Reshaping a minibinder against a HigA family antitoxin

The binder covers a largely hydrophobic patch on a HigA family addiction module antitoxin from Propionibacteriaceae. Several target helices form this surface, with a run of glutamates along one edge and loops that expose their backbone. The binder, 78 residues long, lays two helices across it. All structures and binding effects described here are model predictions, not experimental findings.

Target sequence, possibly one domain of the protein: MTTLGATVAAPIHPGEILMEELLIPLGISQRRLSVATGLSLQEISELVHCKCRITSDLAHRLAAYFGTSDQFWFDLQDSYDLESAEAACLC

Starting binder: MKEEEERKRRRRRAKERIMKRLLNDLERNAEQNFREFVEVVSSGGGSAEVIEIKLDIAKVRRKLLILIIKYLYKLSNQ

Predicted starting complex, target first:
Amino acid sequence: MTTLGATVAAPIHPGEILMEELLIPLGISQRRLSVATGLSLQEISELVHCKCRITSDLAHRLAAYFGTSDQFWFDLQDSYDLESAEAACLC
Amino acid sequence: MKEEEERKRRRRRAKERIMKRLLNDLERNAEQNFREFVEVVSSGGGSAEVIEIKLDIAKVRRKLLILIIKYLYKLSNQ
Repeated sequence: MTTLGATVAAPIHPGEILMEELLIPLGISQRRLSVATGLSLQEISELVHCKCRITSDLAHRLAAYFGTSDQFWFDLQDSYDLESAEAACLC
Repeated sequence: MKEEEERKRRRRRAKERIMKRLLNDLERNAEQNFREFVEVVSSGGGSAEVIEIKLDIAKVRRKLLILIIKYLYKLSNQ
């Protein structure tokens, strides 16, 4: 009689959006992004592998490159954090 | 199998919502981004290197808008 009422979709990390919805479809390499934004290749690699959070520096540099607001990137992180907490808590 | 397909559908819908928010965000910033570009071209500002970087960024931003519009158009035509 175990109820698995988890209806929450698996959370989407901001790095997944960057890699799969922006870099790959636009044909932008991580090296090109690094040169244009000033972010190190290691920082970009950690982000696209979903191993780091959106910091203020990341948000500002990505916003300047893509023409978004920095708030767009902060909102992605907030949504990920909220959904990750909900998925972890099924009590 | 059915549960995994449902999970994939939820993720796709979540990505759709994110891309709609991205479009709205880019729309809000479009006037400022365009003014910035026009200002560089009008003032004859900067070295050729700076102009080239700014043109590259403008090209990326244009391709991004087209990408998102095509993405959302496909979903509306299902």

At the start, the binder's first helix runs past target I12 and the acidic E16, E20 and E21, over F72, and on to the loop from G67 to S69. Its second helix lies against target L22, P25, L26, I28, Y65 and F66. Each trial makes one or more replacements in the binder and is compared with the parent, the best design up to that point.

Trial 1. R11E reverses the charge of an arginine that hydrogen-bonds to the backbone of target A10 and P11 and forms a salt bridge with E16. The variant ranks level with the parent, which is kept. The glutamate loses those bonds and sits near the like charge of target E16, while binder R21 gains a salt bridge to target D75. Either the arginine contributes little or gains elsewhere offset its loss.

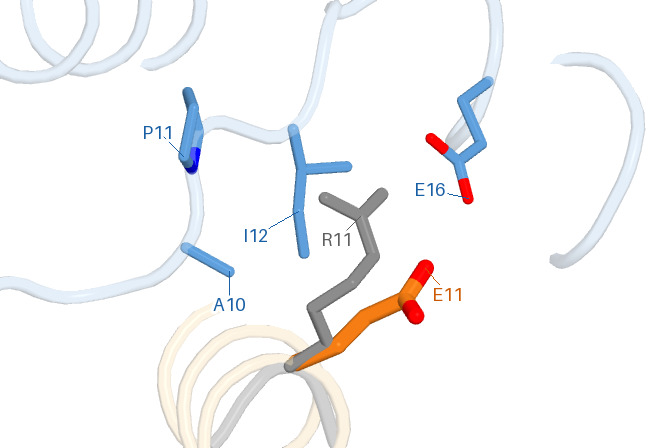
R11E beside target A10, P11, I12 and E16, with the old side chain gray, the new one orange and target residues blue. These views use one predicted model apiece and draw its polar contacts as dashes; the discussion ignores those that don't recur across predictions.

Trial 2. L26A shortens a binder leucine that rests against target T68. It underperforms in silico and is dropped. Alanine only grazes target G67, and binder N33 loses its hydrogen bond to that residue's backbone. The leucine's bulk probably helps seat the helix against this loop.

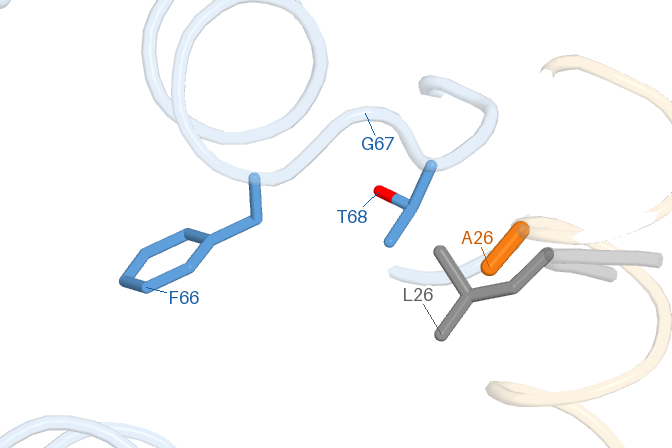
L26A with target F66, G67 and T68.

Trial 3. K15Y+L22A replaces a lysine that touches target I12 and pairs with E16, E20 and E21, along with a leucine lying on target F72. The prediction is essentially unchanged, and the parent stays. The binder shifts: its tyrosine meets target L4, V8, I12 and L76 and bonds to the I12 backbone, while the alanine still touches F72. New packing may compensate for the lost salt bridges.

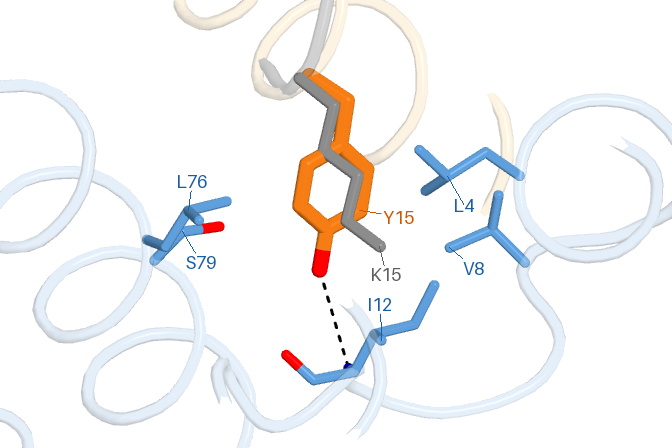
K15Y with target L4, V8, I12, L76 and S79, the old binder laid onto the new pose.

Trial 4. R11Q puts a neutral amide in place of the arginine that binds target A10, P11 and E16. The variant comes out even and is not adopted. Glutamine gives up the polar contacts and leans on target I12. Together with trial 1, this suggests that the arginine is dispensable, however well connected it looks.

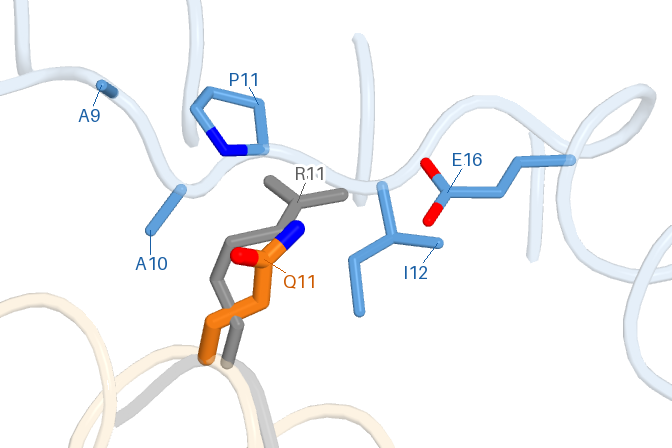
R11Q with target A9, A10, P11, I12 and E16.

Trial 5. L64I swaps in an isomer of the binder leucine nestled among target L22, L26 and F66. This is predicted to weaken binding, so the leucine stays. Isoleucine keeps target L26 and F66 but no longer reaches L22. It branches closer to the backbone, which probably suits this hollow less well despite its equal size.

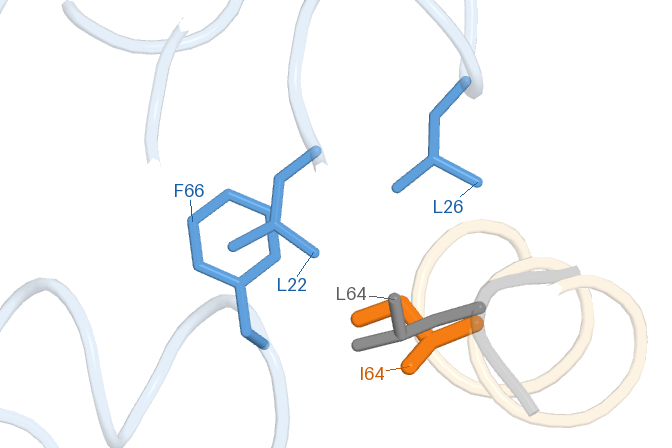
L64I with target L22, L26 and F66.

Trial 6. R10K+L64H changes an arginine that touches target T7 and A9 and bonds to the T7 backbone, plus the leucine among target L22, L26 and F66. The pair ranks worse and is discarded. Lysine hydrogen-bonds to target T7, and histidine retains the leucine's neighbors. A polar ring in a hydrophobic hollow is a plausible cost, but neither replacement is tested alone.

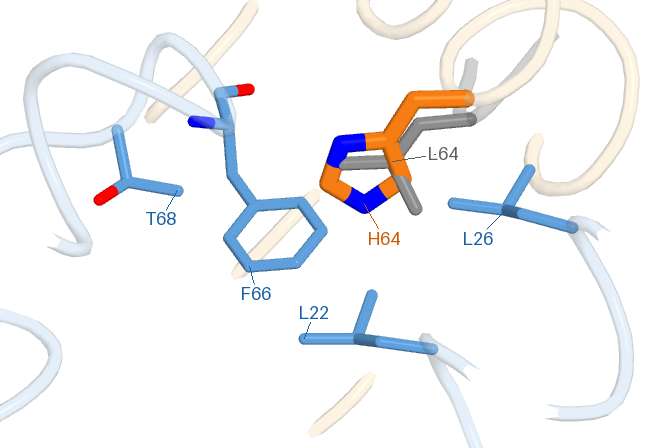
L64H with target L22, L26, F66 and T68.

Trial 7. L22R+D25S alters the binder leucine on target F72 and an aspartate that touches target T68 and hydrogen-bonds to both the backbone and side chain of S69. The variant comes out far behind in the prediction and is rejected. It has no reliable modelled placement, so its contacts cannot be read. A charge forced onto a hydrophobic surface, a weakened grip on target S69, or both could be responsible.

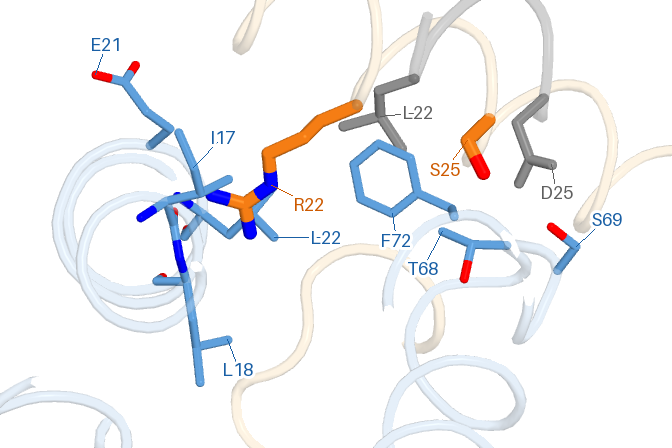
L22R+D25S with target I17, L18, E21, L22, T68, S69 and F72, the variant laid onto the parent's pose.

Trial 8. R11Y+K15F puts aromatic rings in place of the arginine and lysine facing the target's E16, E20 and E21. The result is expected to be a weaker binder and is set aside. Tyrosine rests on target I12 and phenylalanine on E21, while binder I18, M19 and L26 lose packing. Trial 3 sheds the same salt bridges without penalty, so the rings may also be disturbing the helix's fit.

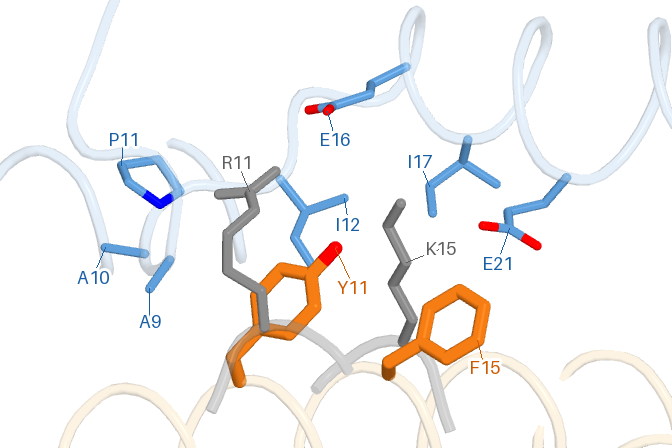
R11Y+K15F with target A9, A10, P11, I12, E16, I17 and E21.

Trial 9. L67H replaces a second-helix leucine that lies against target P25 and L26. It outperforms the parent in silico and becomes the new parent. Histidine keeps the contact with target P25 and hydrogen-bonds to both the backbone and side chain of E21. Here the hydrophobic patch meets the acidic edge, which likely rewards a ring that can both pack and donate hydrogen bonds.

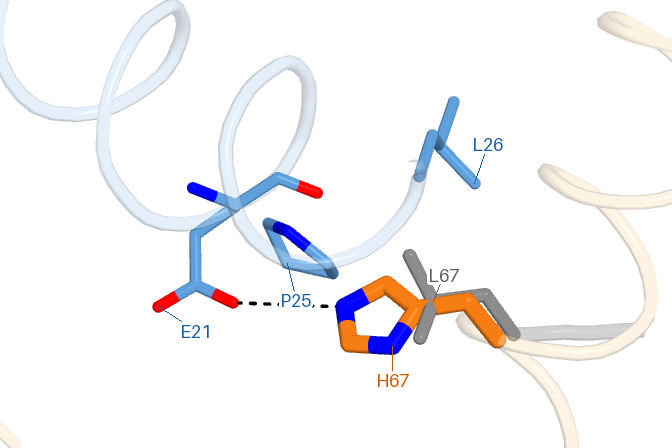
L67H with target E21, P25 and L26.

Trial 10. D25V+L64F changes the aspartate bonded to target S69 and the leucine among target L22, L26 and F66. The variant ranks far worse, and neither replacement is kept. Valine touches target T68 and S69 without hydrogen bonds, and binder N33 lets go of target G67. Phenylalanine keeps the leucine's neighbors but may crowd them. This trial and trial 7 both remove binder D25, which points to its importance without isolating it.

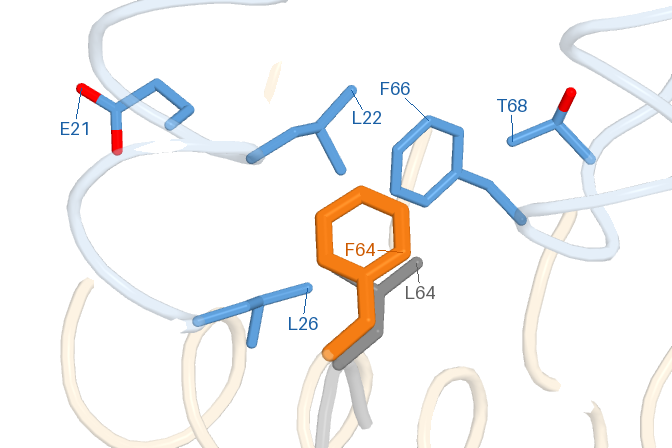
L64F with target E21, L22, L26, F66 and T68.

Trial 11. K15R+V60T replaces the lysine paired with the target's glutamates and a valine set against target I28, Y65 and F66. Predicted binding holds steady, and the parent is retained. Arginine keeps salt bridges to target E16 and E21, while threonine trades packing on I28 and F66 for a hydrogen bond to Y65. Both preserve something of the old charge or shape, which may explain the tolerance.

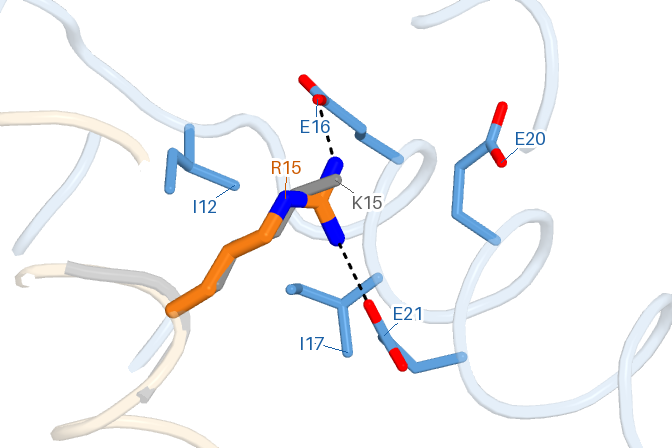
K15R with target I12, E16, I17, E20 and E21.

Trial 12. A14Q+K63A lengthens an alanine that just brushes target I12 and trims a lysine in faint contact with target L26. The pair ranks alongside the parent and is not carried forward. Glutamine settles on target I12 and hydrogen-bonds to E83, and the new alanine remains a marginal contact. Both positions appear peripheral, though opposing effects could be cancelling.

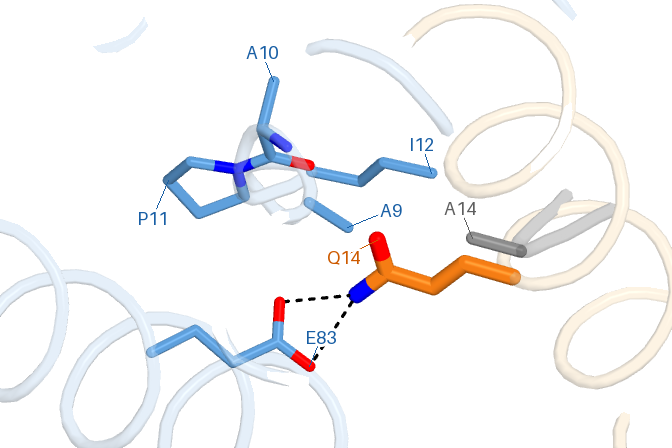
A14Q with target A9, A10, P11, I12 and E83.

Trial 13. R61F replaces an arginine that lies along target F66 and G67 and hydrogen-bonds to the backbone of A64 and Y65. The variant comes out behind in the prediction, so the arginine stays. Phenylalanine hardly reaches target F66 and cannot bond to the backbone. The carbonyls exposed at the end of this target helix seem to favor a long hydrogen-bond donor.

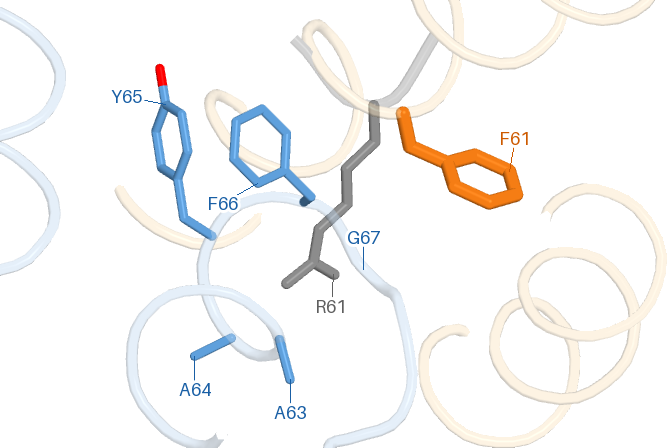
R61F with target A63, A64, Y65, F66 and G67.

Trial 14. A14Q now stands alone, again replacing the alanine at the edge of target I12. It makes no appreciable difference in silico and is left out. Glutamine packs against target I12, this time without the bond to E83. The extra contact apparently adds little, which suggests that K63A is also close to neutral in trial 12.

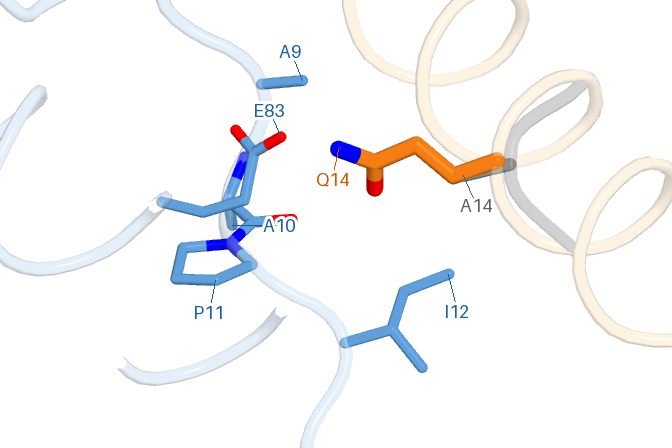
A14Q with target A9, A10, P11, I12 and E83.

Trial 15. L26A is tried on the parent carrying H67, where this binder leucine touches target G67 and T68. The variant is expected to be a weaker binder and is dropped. As in trial 2, alanine scarcely meets the loop, and binder N33 loses its bond to target G67. The repeat supports a need for bulk at this position.

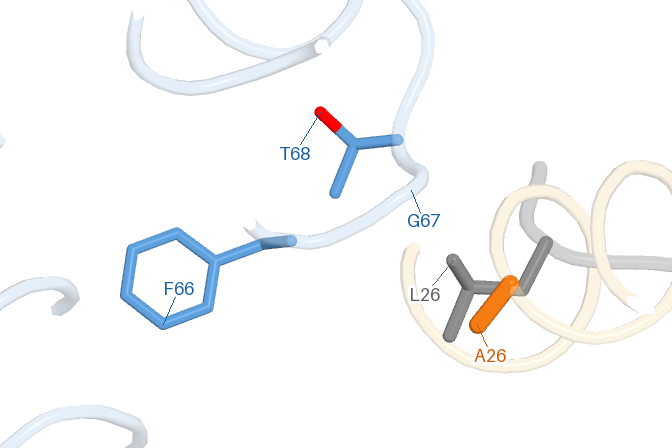
L26A with target F66, G67 and T68.

Trial 16. R21Q+Y71F changes an arginine that only skims target S79 and a tyrosine that only skims target E21. Together they are predicted to strengthen binding, and this variant becomes the parent. Glutamine lightly touches target F72, and phenylalanine now packs against target E21. Losing the hydroxyl may let the ring sit closer, but these small contact changes do not fully explain the gain, and neither replacement can be credited alone.

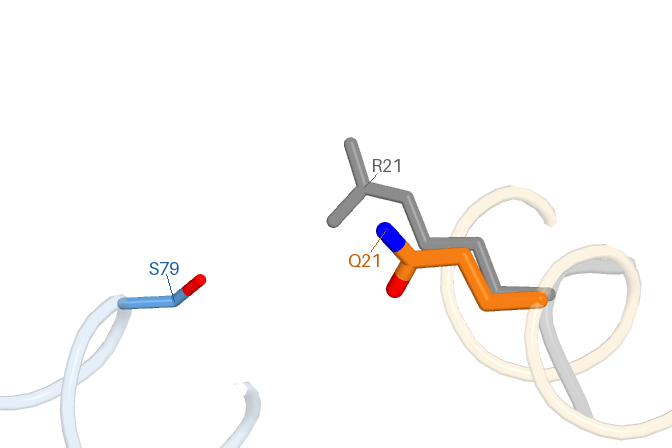
R21Q with target S79.

Trial 17. R61Q offers a shorter, neutral donor in place of the arginine bonded to the backbone of target A64 and Y65. It underperforms in silico and is not kept. Glutamine preserves the bond to target Y65 and the packing on F66 and G67, but misses A64. With trial 13, this suggests that arginine's reach and positive charge suit this helix end.

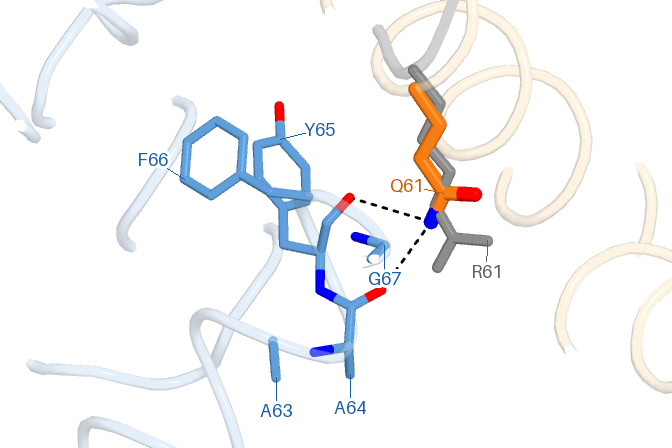
R61Q with target A63, A64, Y65, F66 and G67.

Trial 18. L22A+V60T changes the binder leucine on target F72 and the valine against target I28, Y65 and F66. The combination ranks worse, leaving the parent in place. Alanine still touches target F72, and threonine bonds to R32 and Y65 but leaves I28. Binder A14 and I18 lose target I12, and binder L26 loses target T68. Each replacement has appeared in a neutral pair, so the cost may depend on context.

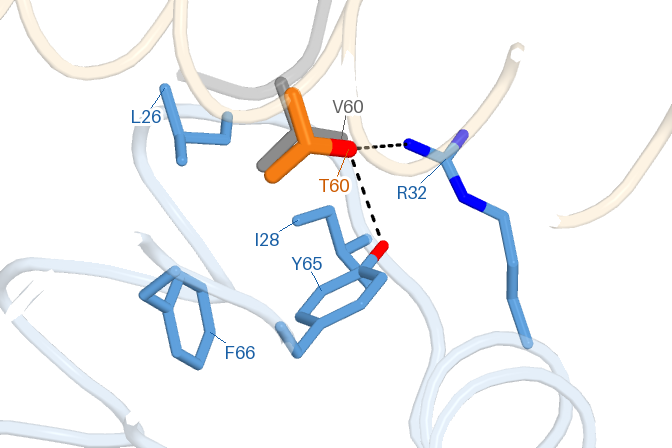
V60T with target L26, I28, R32, Y65 and F66.

Trial 19. L22A+E49R shortens the same leucine on target F72 and reverses the charge of a binder glutamate with no lasting target contact. The pair is predicted to weaken binding and is rejected. Alanine stays on target F72, and the arginine finds no stable partner. Binder A14 and L26 again lose packing, and N33 loses its bond to target G67. The smaller side chain may unsettle the first helix, a cost that the shifted pose of trial 3 could mask, though E49R may also contribute.

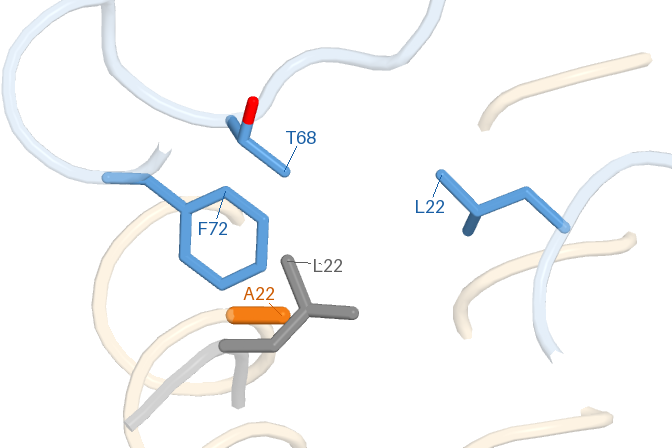
L22A with target L22, T68 and F72.

The best design overall is the one from trial 16, carrying R21Q+L67H+Y71F. It ranks far better than the starting binder, and its interface is predicted with confidence.

Final binder: MKEEEERKRRRRRAKERIMKQLLNDLERNAEQNFREFVEVVSSGGGSAEVIEIKLDIAKVRRKLLIHIIKFLYKLSNQ

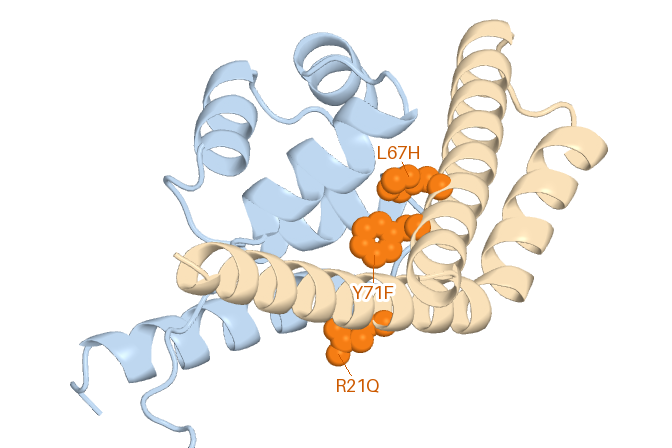
The final complex, with the target pale blue, the binder pale orange and the side chains that differ from the start as orange spheres.

The predictions favor a well-fitted hydrophobic center. Binder L64 suits the hollow formed by target L22, L26 and F66, and binder L26 supplies bulk against target G67 and T68. Leucine also looks the safest choice at binder position 22, over target F72. Binder I18 and I57 and the salt bridge from binder D56 to target R32 belong to the interface but are never varied.

Around that center, the predictions favor polar side chains that reach the target's backbone: binder R61 at target A64 and Y65, binder H67 at target E21, and probably binder D25 at target S69. Binder Q21 and F71 are favored as a pair. Binder positions 11, 14, 15 and 63 appear more forgiving, and extra contacts there bring no predicted gain.

The changes to avoid, by these predictions, are shrinking binder L26, reshaping binder L64 and replacing R61 with a shorter or nonpolar residue. Removing D25 and placing aromatic rings at both 11 and 15 also look risky, although the evidence for each comes only from combined replacements.